The starting design was an antibody Fv with no settled way of sitting on its target, the addiction module toxin RelE from Candidatus Gottesmanbacteria. All structures and outcomes here were predicted by computer, and none was tested experimentally.

Target: MELIIHTEVDAFVATLEKPTRSKWTRHLLLLEQYGKALGMPHARKITSTLSELRIRGTQEVRALYAFEQGRICILHAFLKKTQKIPAREIATAEKRRQALTMT

Starting design: VH: EVQLQQSGAELVKPGASVKLSCTASGFTLTNYHIHWVKQRPEQGLEWIGRIDPSDGSTRYDPKFQGKATITADTSSNSAYLQVSSLTSEDTAVYYCARDIGPINVFRYWGQGTSVTVSS VL: DIQMTQTTSSLSASLGDRVTISCRASQDIDKKVNWYQQKPDGTVKLLIYYAELLRSGVPSRFSGSGSGTDYSLTISNLEQEDVATYFCQQFDSALATFGGGTKLEIK

Backbone model:
């Protein structure tokens, strides 16, 4: 299944420590291969349209993604600071998801 | 399905240039990098470079700087490799390949284009 | 440049054999290595990525392993369709580099 990565996600990943970037690469490749079948501990569904990719370690990273038009769209990524994903992070991802579905 | 269709075989003279094409189907070119790889007869694979079709930016292996030029045309969903000042060293099969979201993992390859430089 | 070395350029084995193809990087690449199969007709396919992850649709008799600088591709229960040249390729650097290839033949 095809991967599309938002440019702001690439910029965020460039700020991560090297061990975390390596884990990011591995998780992204797993998501590309397994798609909707990828589950815990690597991924889980969070809304009707969004799922999270879970990169654990010294830096806790979450990436929000969706399946759109037969593609996997990586919409937003951030450092996990709280147990619950803040609403602002979900809103950012949803805005970017909707931009992909517009002409 | 994702495909990269390359142009046909070329027989060219020393000193000339050749321009090879790689046309994408099943995906939008601007979402990925397109890479070019050279293989001389009975030899291994050499990465030439890549283009980001979204902004036209390129990167080359130093060995091909000045020798190879990679371009893209988003309207035809195609990438191109131009090889200049041809010599016998340029006789090779040239592949285009697509990465998987700007990570150099080449999941899709074109069928290759044979270029023969005859003196 | 990160150099990738496959010291065995060609290899003969029998049907049903277990074959191991080695690849060494000039520096620690943290498992950022892929394996490609090139059939005699020139067709190139990704087999293994990130040292050990099997591409969808590749037979499970193919596996990859390694860490640091040393990596390998293993083919168990060798079949006639496995006649090919196998290349490793690093992606730790933006400048991709390939190993020299290992040509596998059935005797």
């Amino acid at each position: 299944m095809e991967l599309i990565i938002h440019t702001e996600v690439d910029a965020f990943v460039a700020t991560l420590e090297k061990p975390t970037r390596s884990k990011w690469t591995r998780h992204l490749l797993l998501l590309e291969q397994y798609g909707k079948a990828l589950g815990m501990p690597h991924a889980r569904k969070i809304t009707s349209t969004l799922s999270e990719l879970r990169i654990r370690g010294t830096q806790e990273v979450r990436a929000l993604y969706a399946f759109e038009q037969g593609r996997i769209c990586i919409l937003h990524a951030f450092l996990k600071k709280t147990q619950k994903i803040p609403a602002r992070e979900i809103a950012t991802a949803e805005k970017r998801r909707q931009a992909l579905t517009m002409t | 399905e994702v495909q990269l269709q390359q142009s046909g075989a070329e027989l060219v003279k020393p000193g000339a240039s050749v321009k090879l094409s790689c046309t994408a189907s099943g995906f939008t070119l601007t979402n990925y990098h397109i890479h070019w790889v050279k293989q001389r007869p009975e030899q291994g694979l050499e990465w030439i470079g890549r283009i980001d079709p979204s902004d036209g930016s390129t990167r080359y292996d130093p060995k091909f700087q000045g020798k190879a030029t990679i371009t893209a045309d988003t309207s035809s969903n195609s990438a191109y490799l131009q090889v200049s000042s041809l010599t016998s060293e340029d006789t090779a099969v040239y592949y285009c390949a697509r990465d998987i979201g700007p990570i150099n993992v080449f999941r899709y390859w074109g069928q290759g284009t044979s270029v023969t430089v005859s003196s | 440049d990160i150099q990738m070395t496959q010291t065995t350029s060609s290899l003969s084995a029998s049907l049903g054999d277990r074959v191991t193809i080695s690849c060494r990087a000039s520096q620690d690449i943290d498992k950022k290595v892929n394996w490609y199969q090139q059939k005699p007709d020139g067709t190139v396919k990704l087999l293994i990525y990130y040292a050990e992850l099997l591409r969808s649709g590749v037979p499970s008799r193919f596996s990859g392993s390694g860490s640091g600088t040393d990596y390998s591709l293993t083919i168990s229960n060798l079949e006639q369709e496995d006649v090919a040249t196998y290349f490793c390729q690093q992606f730790d650097s933006a400048l991709a580099t390939f190993g020299g290839g290992t040509k596998l033949e059935i005797k």

HC and LC mark the antibody's heavy and light chains, and numbering runs sequentially along each chain.

## Mutant 1: HC R107K

The first replacement exchanged HC Arg107 in CDR-H3 for lysine. Without a reliable starting pose, the arginine's contacts were unknown. The sequence containing R107K was predicted to bind far more tightly and became the current lead.

HC Lys107 formed salt bridges with target Glu2 and Glu32. Since both side chains are positive, lysine's smaller charged tip may simply have fitted better between these acids.

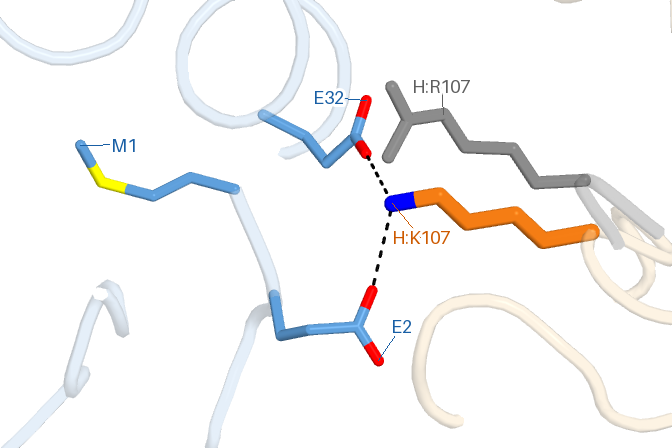
HC R107K near target Met1, Glu2 and Glu32, with the old side chain gray, the new one orange and target residues blue. Dashes in these pictures mark polar contacts in a single prediction; a bond that most other predictions lack is treated as absent in the text.

## Mutant 2: HC N31A + LC K32Y + LC L53F

HC Asn31 had rested against target Ile4, LC Lys32 had hydrogen-bonded to target Ser22, and LC Leu53 had covered target Leu29, Leu30 and Gln33. The model estimated that replacing all three greatly diminished binding.

The complex became too uncertain to show new contacts, and no single replacement could be blamed.

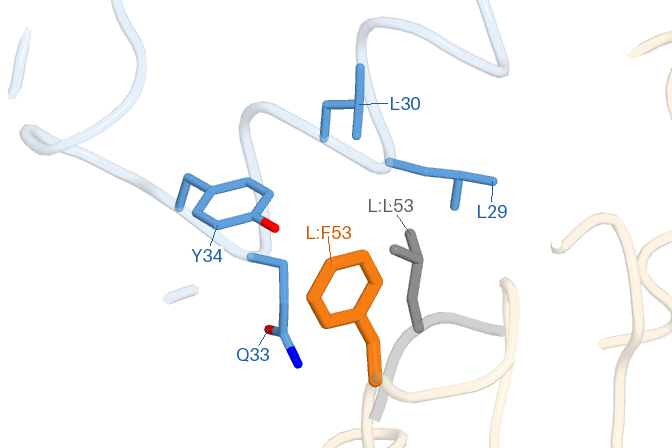
LC L53F with target Leu29, Leu30, Gln33 and Tyr34.

## Mutant 3: HC G101A + LC K32F + LC L53F

The same two LC positions both became phenylalanine, while HC Gly101, which had no lasting contact, became alanine. Incorporating the trio boosted predicted affinity, and all three were carried forward.

LC Phe32 lay against target Ser22 and Thr25, LC Phe53 met target Leu29 and Gln33, and HC Ala101 grazed target Leu3, Ile5 and Leu28. Nearby, LC Asp30 gained a salt bridge to target Arg26. The rings plausibly covered this helical surface well, though the credit belonged to the set.

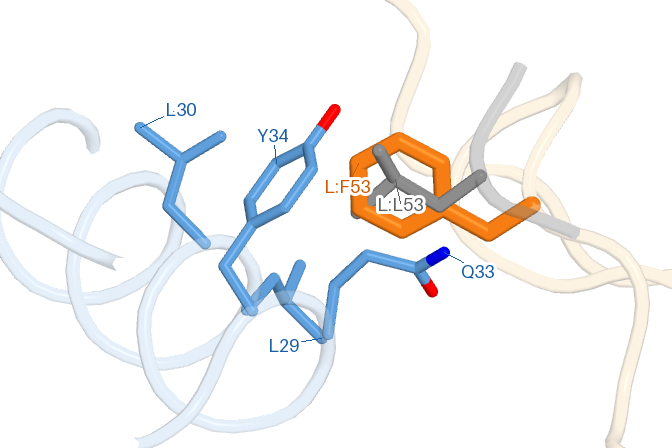
LC L53F beside target Leu29, Leu30, Gln33 and Tyr34.

## Mutant 4: HC A101H + LC F32L

Histidine replaced HC Ala101 beside its nonpolar target patch, and leucine replaced the LC ring over target Ser22 and Thr25. Swapped into the current lead, the pair severely impaired modelled binding.

HC His101 hydrogen-bonded to target Asp10, but LC Leu32 only brushed target Thr25, and the salt bridge to target Arg26 disappeared. Lost helix coverage, the bulkier histidine, or both may have outweighed the new bond.

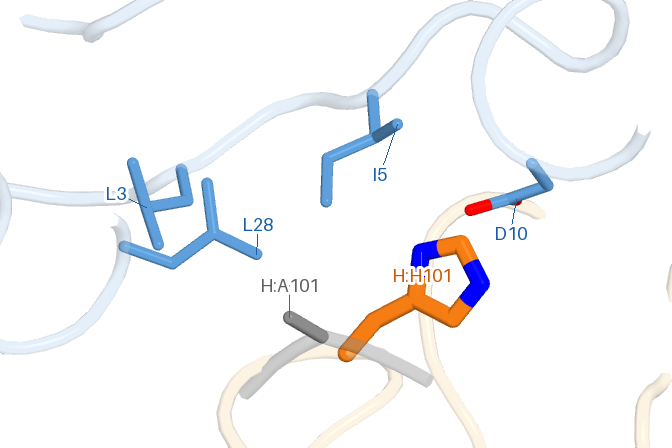
HC A101H with target Leu3, Ile5, Asp10 and Leu28.

## Mutant 5: LC A94S

This variant added a hydroxyl to LC Ala94, a CDR-L3 residue with no persistent target contact. It was predicted to be neither stronger nor weaker than the current lead and was not kept.

Serine found no partner either, which probably explained the indifference.

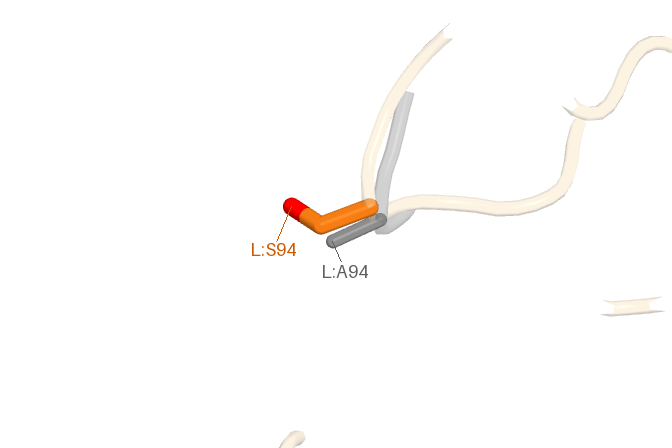
LC A94S, with no target residue near enough to draw.

## Mutant 6: HC N31L + HC R98N + LC D92T

HC Asn31 had lightly touched target Ile4. HC Arg98 had formed a salt bridge with target Glu2, and LC Asp92 had held target Lys18 through a salt bridge and a backbone hydrogen bond. The sequence containing these replacements was predicted to bind far more loosely.

No dependable pose remained. Removing two charge pairs at once was a likely cause, although their separate costs were unresolved.

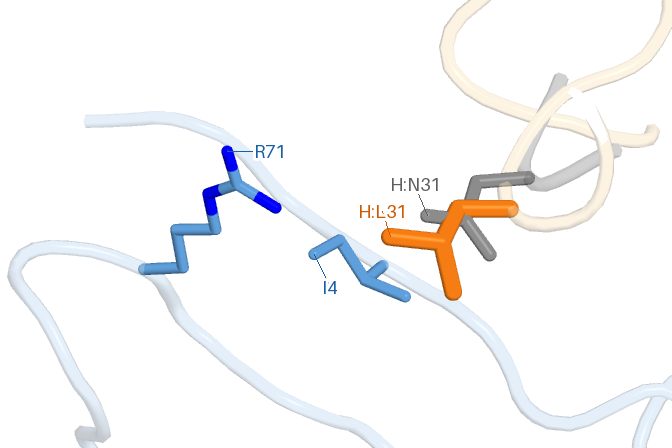
HC N31L with target Ile4 and Arg71.

## Mutant 7: LC Y50F

LC Tyr50 in CDR-L2 had leaned on target Arg26 and Leu29 and hydrogen-bonded to the arginine. The model estimated that removing its hydroxyl left binding about the same, and tyrosine stayed.

LC Phe50 lost the hydrogen bond but kept both packing contacts, suggesting that the ring did most of the work.

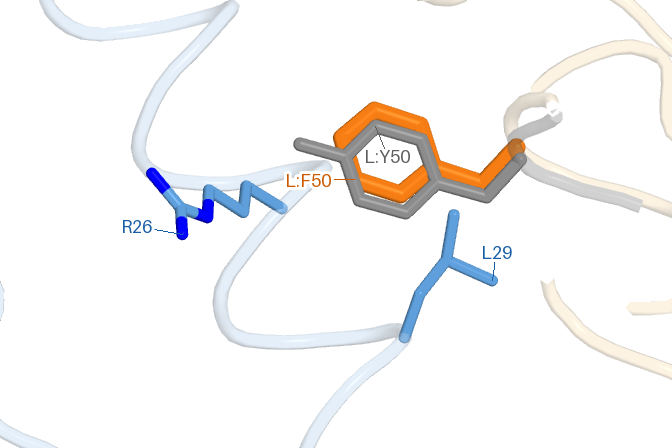
LC Y50F with target Arg26 and Leu29.

## Mutant 8: LC F32S

Serine took the place of the CDR-L1 phenylalanine that covered target Ser22 and Thr25. Incorporating this one replacement sharply reduced predicted affinity.

LC Ser32 made no stable contact, and LC Asp92 lost its backbone hydrogen bond to target Lys18. This isolated the importance of LC Phe32: a small polar side chain apparently could not supply the ring's reach and broad packing surface.

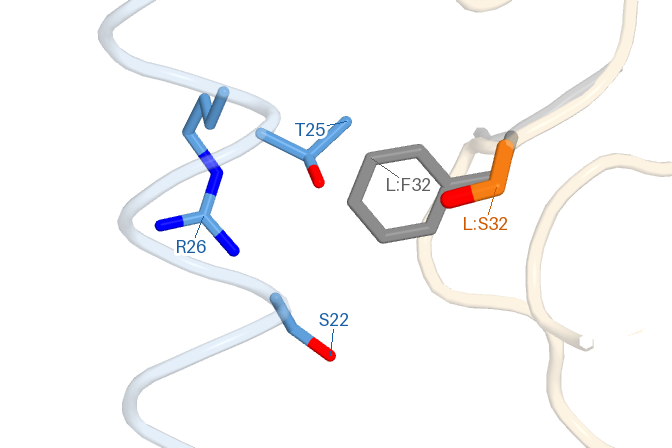
LC F32S with target Ser22, Thr25 and Arg26.

## Mutant 9: HC N31D + HC S54L

HC Asn31 in CDR-H1 and HC Ser54 in CDR-H2 had only skimmed target Ile4 and Thr7, respectively. Placed in the current lead, aspartate and leucine did not appreciably alter computed binding and were set aside.

Each packed more fully against the same neighbour. These apparently peripheral contacts brought no net benefit.

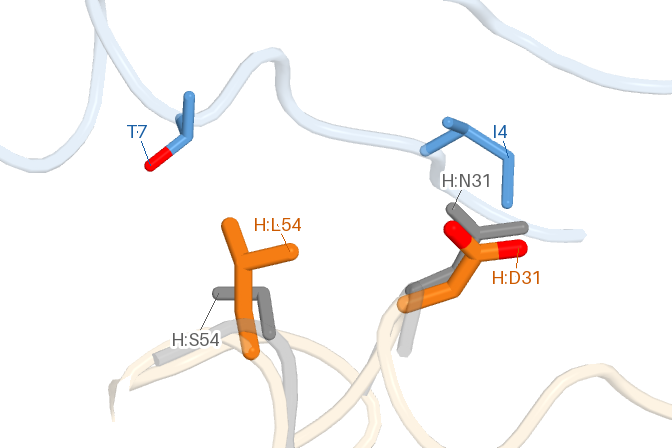
HC N31D + HC S54L with target Ile4 and Thr7.

## Mutant 10: HC Y32F + HC R98L

HC Tyr32 had packed against target Leu3 and hydrogen-bonded to its backbone, while HC Arg98 paired with target Glu2. Built from the current lead, the variant with nonpolar residues at both positions was by far the weaker predicted binder.

It could not be placed reliably. The replacements removed a hydroxyl and a charge that probably anchored the target's N-terminal segment. Mutant 6 had also lost HC Arg98, though neither tested that loss alone.

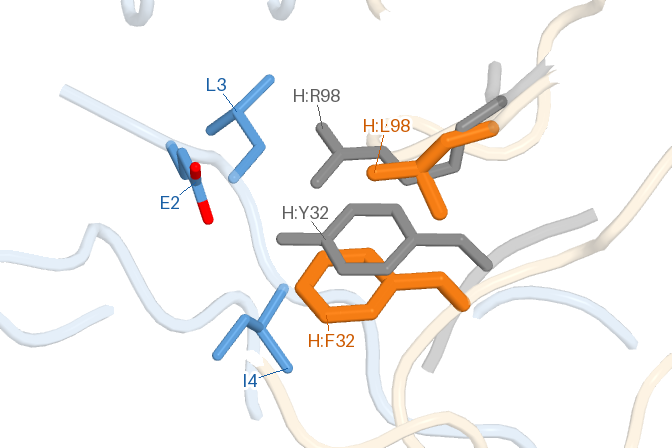
HC Y32F + HC R98L with target Glu2, Leu3 and Ile4.

## Mutant 11: LC F53L + LC D92H + LC A96P

LC Phe53 had contacted target Leu29 and Gln33, LC Asp92 had paired with target Lys18, and LC Ala96 had no regular partner. The sequence containing all three replacements bound with about the same predicted tightness, leaving the current lead in place.

LC Leu53 kept both contacts, while LC His92 and LC Pro96 made no lasting ones. Unless the effects cancelled, both the ring at LC position 53 and the bridge to target Lys18 were dispensable, pointing further toward HC Arg98 in mutant 6.

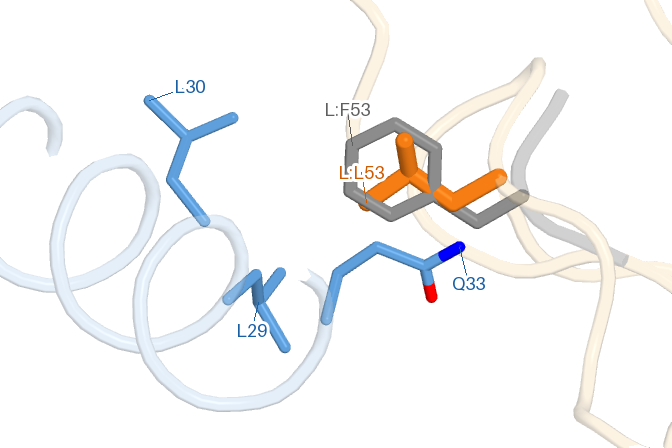
LC F53L with target Leu29, Leu30 and Gln33.

## Mutant 12: HC I103M + LC F32T

HC Ile103 in CDR-H3 had pressed against target Thr25 and Leu29, with LC Phe32 on target Ser22 and Thr25. The model estimated that methionine and threonine together greatly diminished binding.

The pose became uncertain. Given mutant 8, losing the ring could have been enough, so methionine's own effect remained unknown.

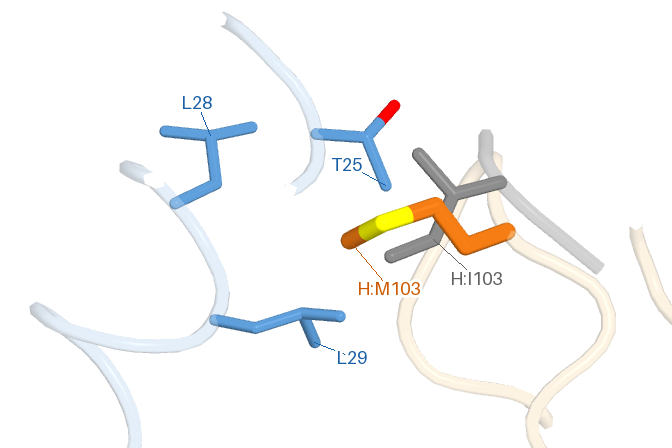
HC I103M with target Thr25, Leu28 and Leu29.

## Mutant 13: HC P102N + HC I103N

Asparagines replaced HC Pro102, which had brushed target Ile5 and Asp10, and HC Ile103, which had sat on target Thr25 and Leu29. Incorporating both steeply reduced expected affinity.

No trustworthy arrangement emerged. Losing proline may have loosened CDR-H3, and a polar amide would be a poor match for target Leu29.

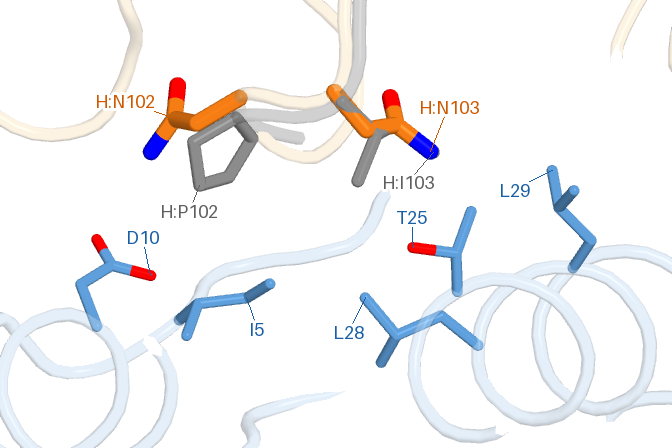
HC P102N + HC I103N laid onto the earlier design's pose, with target Ile5, Asp10, Thr25, Leu28 and Leu29.

## Mutant 14: LC K31G

LC Lys31 in CDR-L1 had made no consistent target contact. Swapped into the current lead, glycine left modelled binding essentially unchanged and was not adopted.

It made no steady contact either, so this side chain seemed to matter little despite being next to LC Phe32.

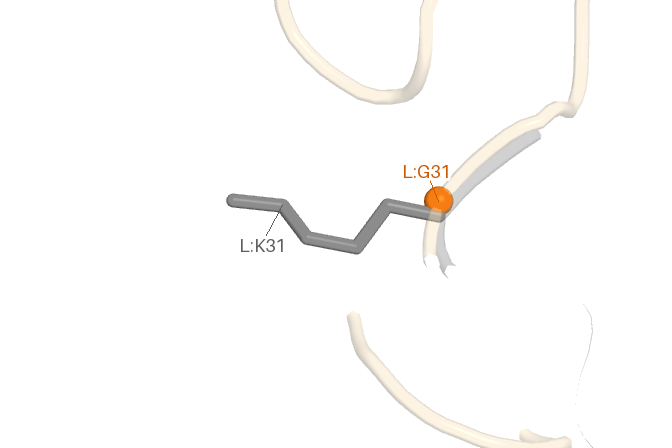
LC K31G, with no target residue close enough to show.

## Mutant 15: HC I100L + LC L95P

HC Ile100 in CDR-H3 had grazed target Leu3 and Leu29, while LC Leu95 in CDR-L3 had no stable contact. The variant carrying leucine and proline, respectively, was the stronger predicted binder and became the current lead.

HC Leu100 packed against target Glu32, whereas LC Pro95 remained unengaged. Leucine's different branching may have improved the fit, or proline may have steadied its loop, but neither was tested alone.

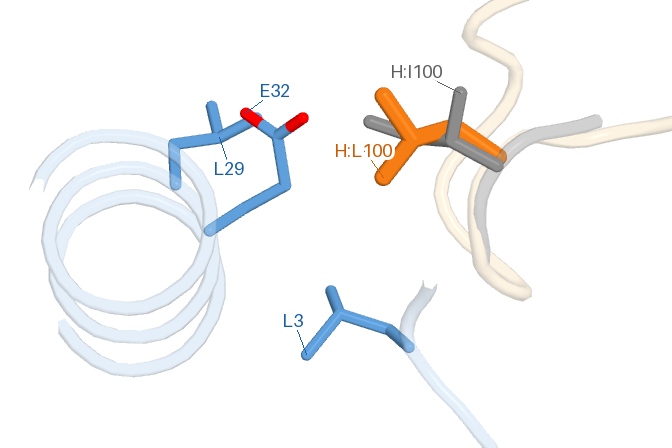
HC I100L with target Leu3, Leu29 and Glu32.

## Mutant 16: LC Y49R + LC Y50F

The framework residue LC Tyr49 had lain against target Leu29 and Glu32 and hydrogen-bonded to target Glu32 and Gln33. LC Tyr50 had engaged target Arg26 and Leu29. The sequence containing both replacements was predicted to bind far more loosely.

LC Arg49 made a salt bridge to target Glu32, and LC Phe50 spread onto target Ser22 and Thr25, but HC Ile103 lost its hold on target Thr25 and Leu29. Because LC Y50F had been neutral in an earlier lead, arginine was the likelier cause, perhaps by disturbing the surrounding packing.

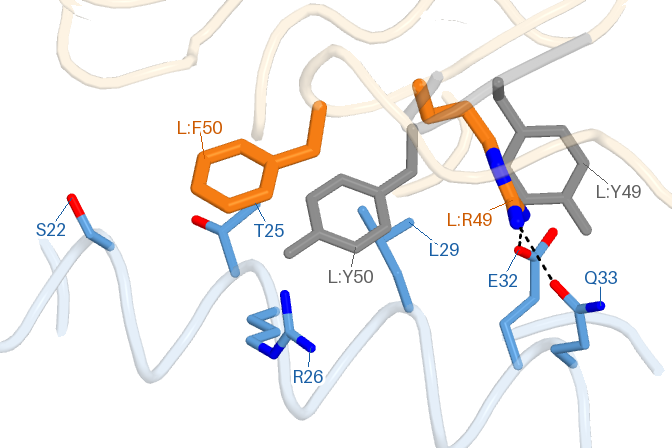
LC Y49R + LC Y50F with target Ser22, Thr25, Arg26, Leu29, Glu32 and Gln33.

## The resulting design

Mutant 15 was the best overall, with a confidently modelled interface and far better predicted binding than the start. It carried HC I100L + HC G101A + HC R107K + LC K32F + LC L53F + LC L95P.

Final design: VH: EVQLQQSGAELVKPGASVKLSCTASGFTLTNYHIHWVKQRPEQGLEWIGRIDPSDGSTRYDPKFQGKATITADTSSNSAYLQVSSLTSEDTAVYYCARDLAPINVFKYWGQGTSVTVSS VL: DIQMTQTTSSLSASLGDRVTISCRASQDIDKFVNWYQQKPDGTVKLLIYYAEFLRSGVPSRFSGSGSGTDYSLTISNLEQEDVATYFCQQFDSAPATFGGGTKLEIK

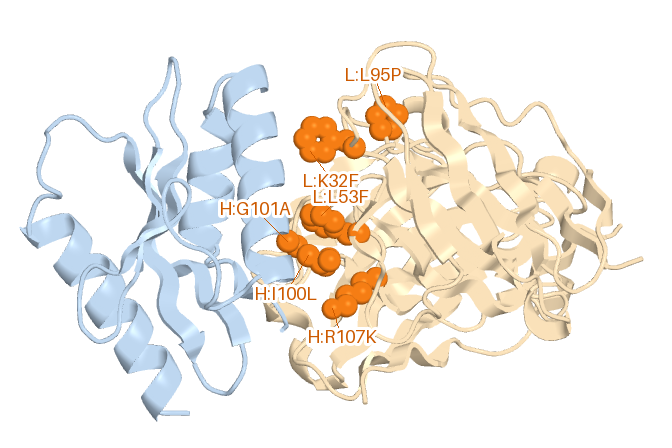
The whole final complex, with the target pale blue, the binder pale orange and side chains that differ from the start as orange spheres.

## What this target wanted

The predictions favored aromatic and nonpolar cover over the target's helical surface from Ser22 to Gln33, especially Thr25 and Leu29. Phenylalanine at LC position 32 had the clearest support. LC Tyr49, LC Phe91, HC Leu100 and HC Ile103 shared that surface, along with tyrosine or phenylalanine at LC position 50 and phenylalanine or leucine at LC position 53.

Near the target's N-terminus, they favored polar anchors: HC Arg98 and HC Lys107 for target Glu2, and HC Tyr32 for the backbone of target Leu3. The best design also kept compact residues in CDR-H3, at HC Ala101 and HC Pro102.

The predictions argued against shrinking LC Phe32 and, less directly, against removing those anchors, putting polar residues at HC positions 101 to 103, or trading LC Tyr49 for arginine. An extra hydrogen bond or salt bridge did not rescue predicted binding when LC Phe32 or HC Ile103 no longer covered the helix.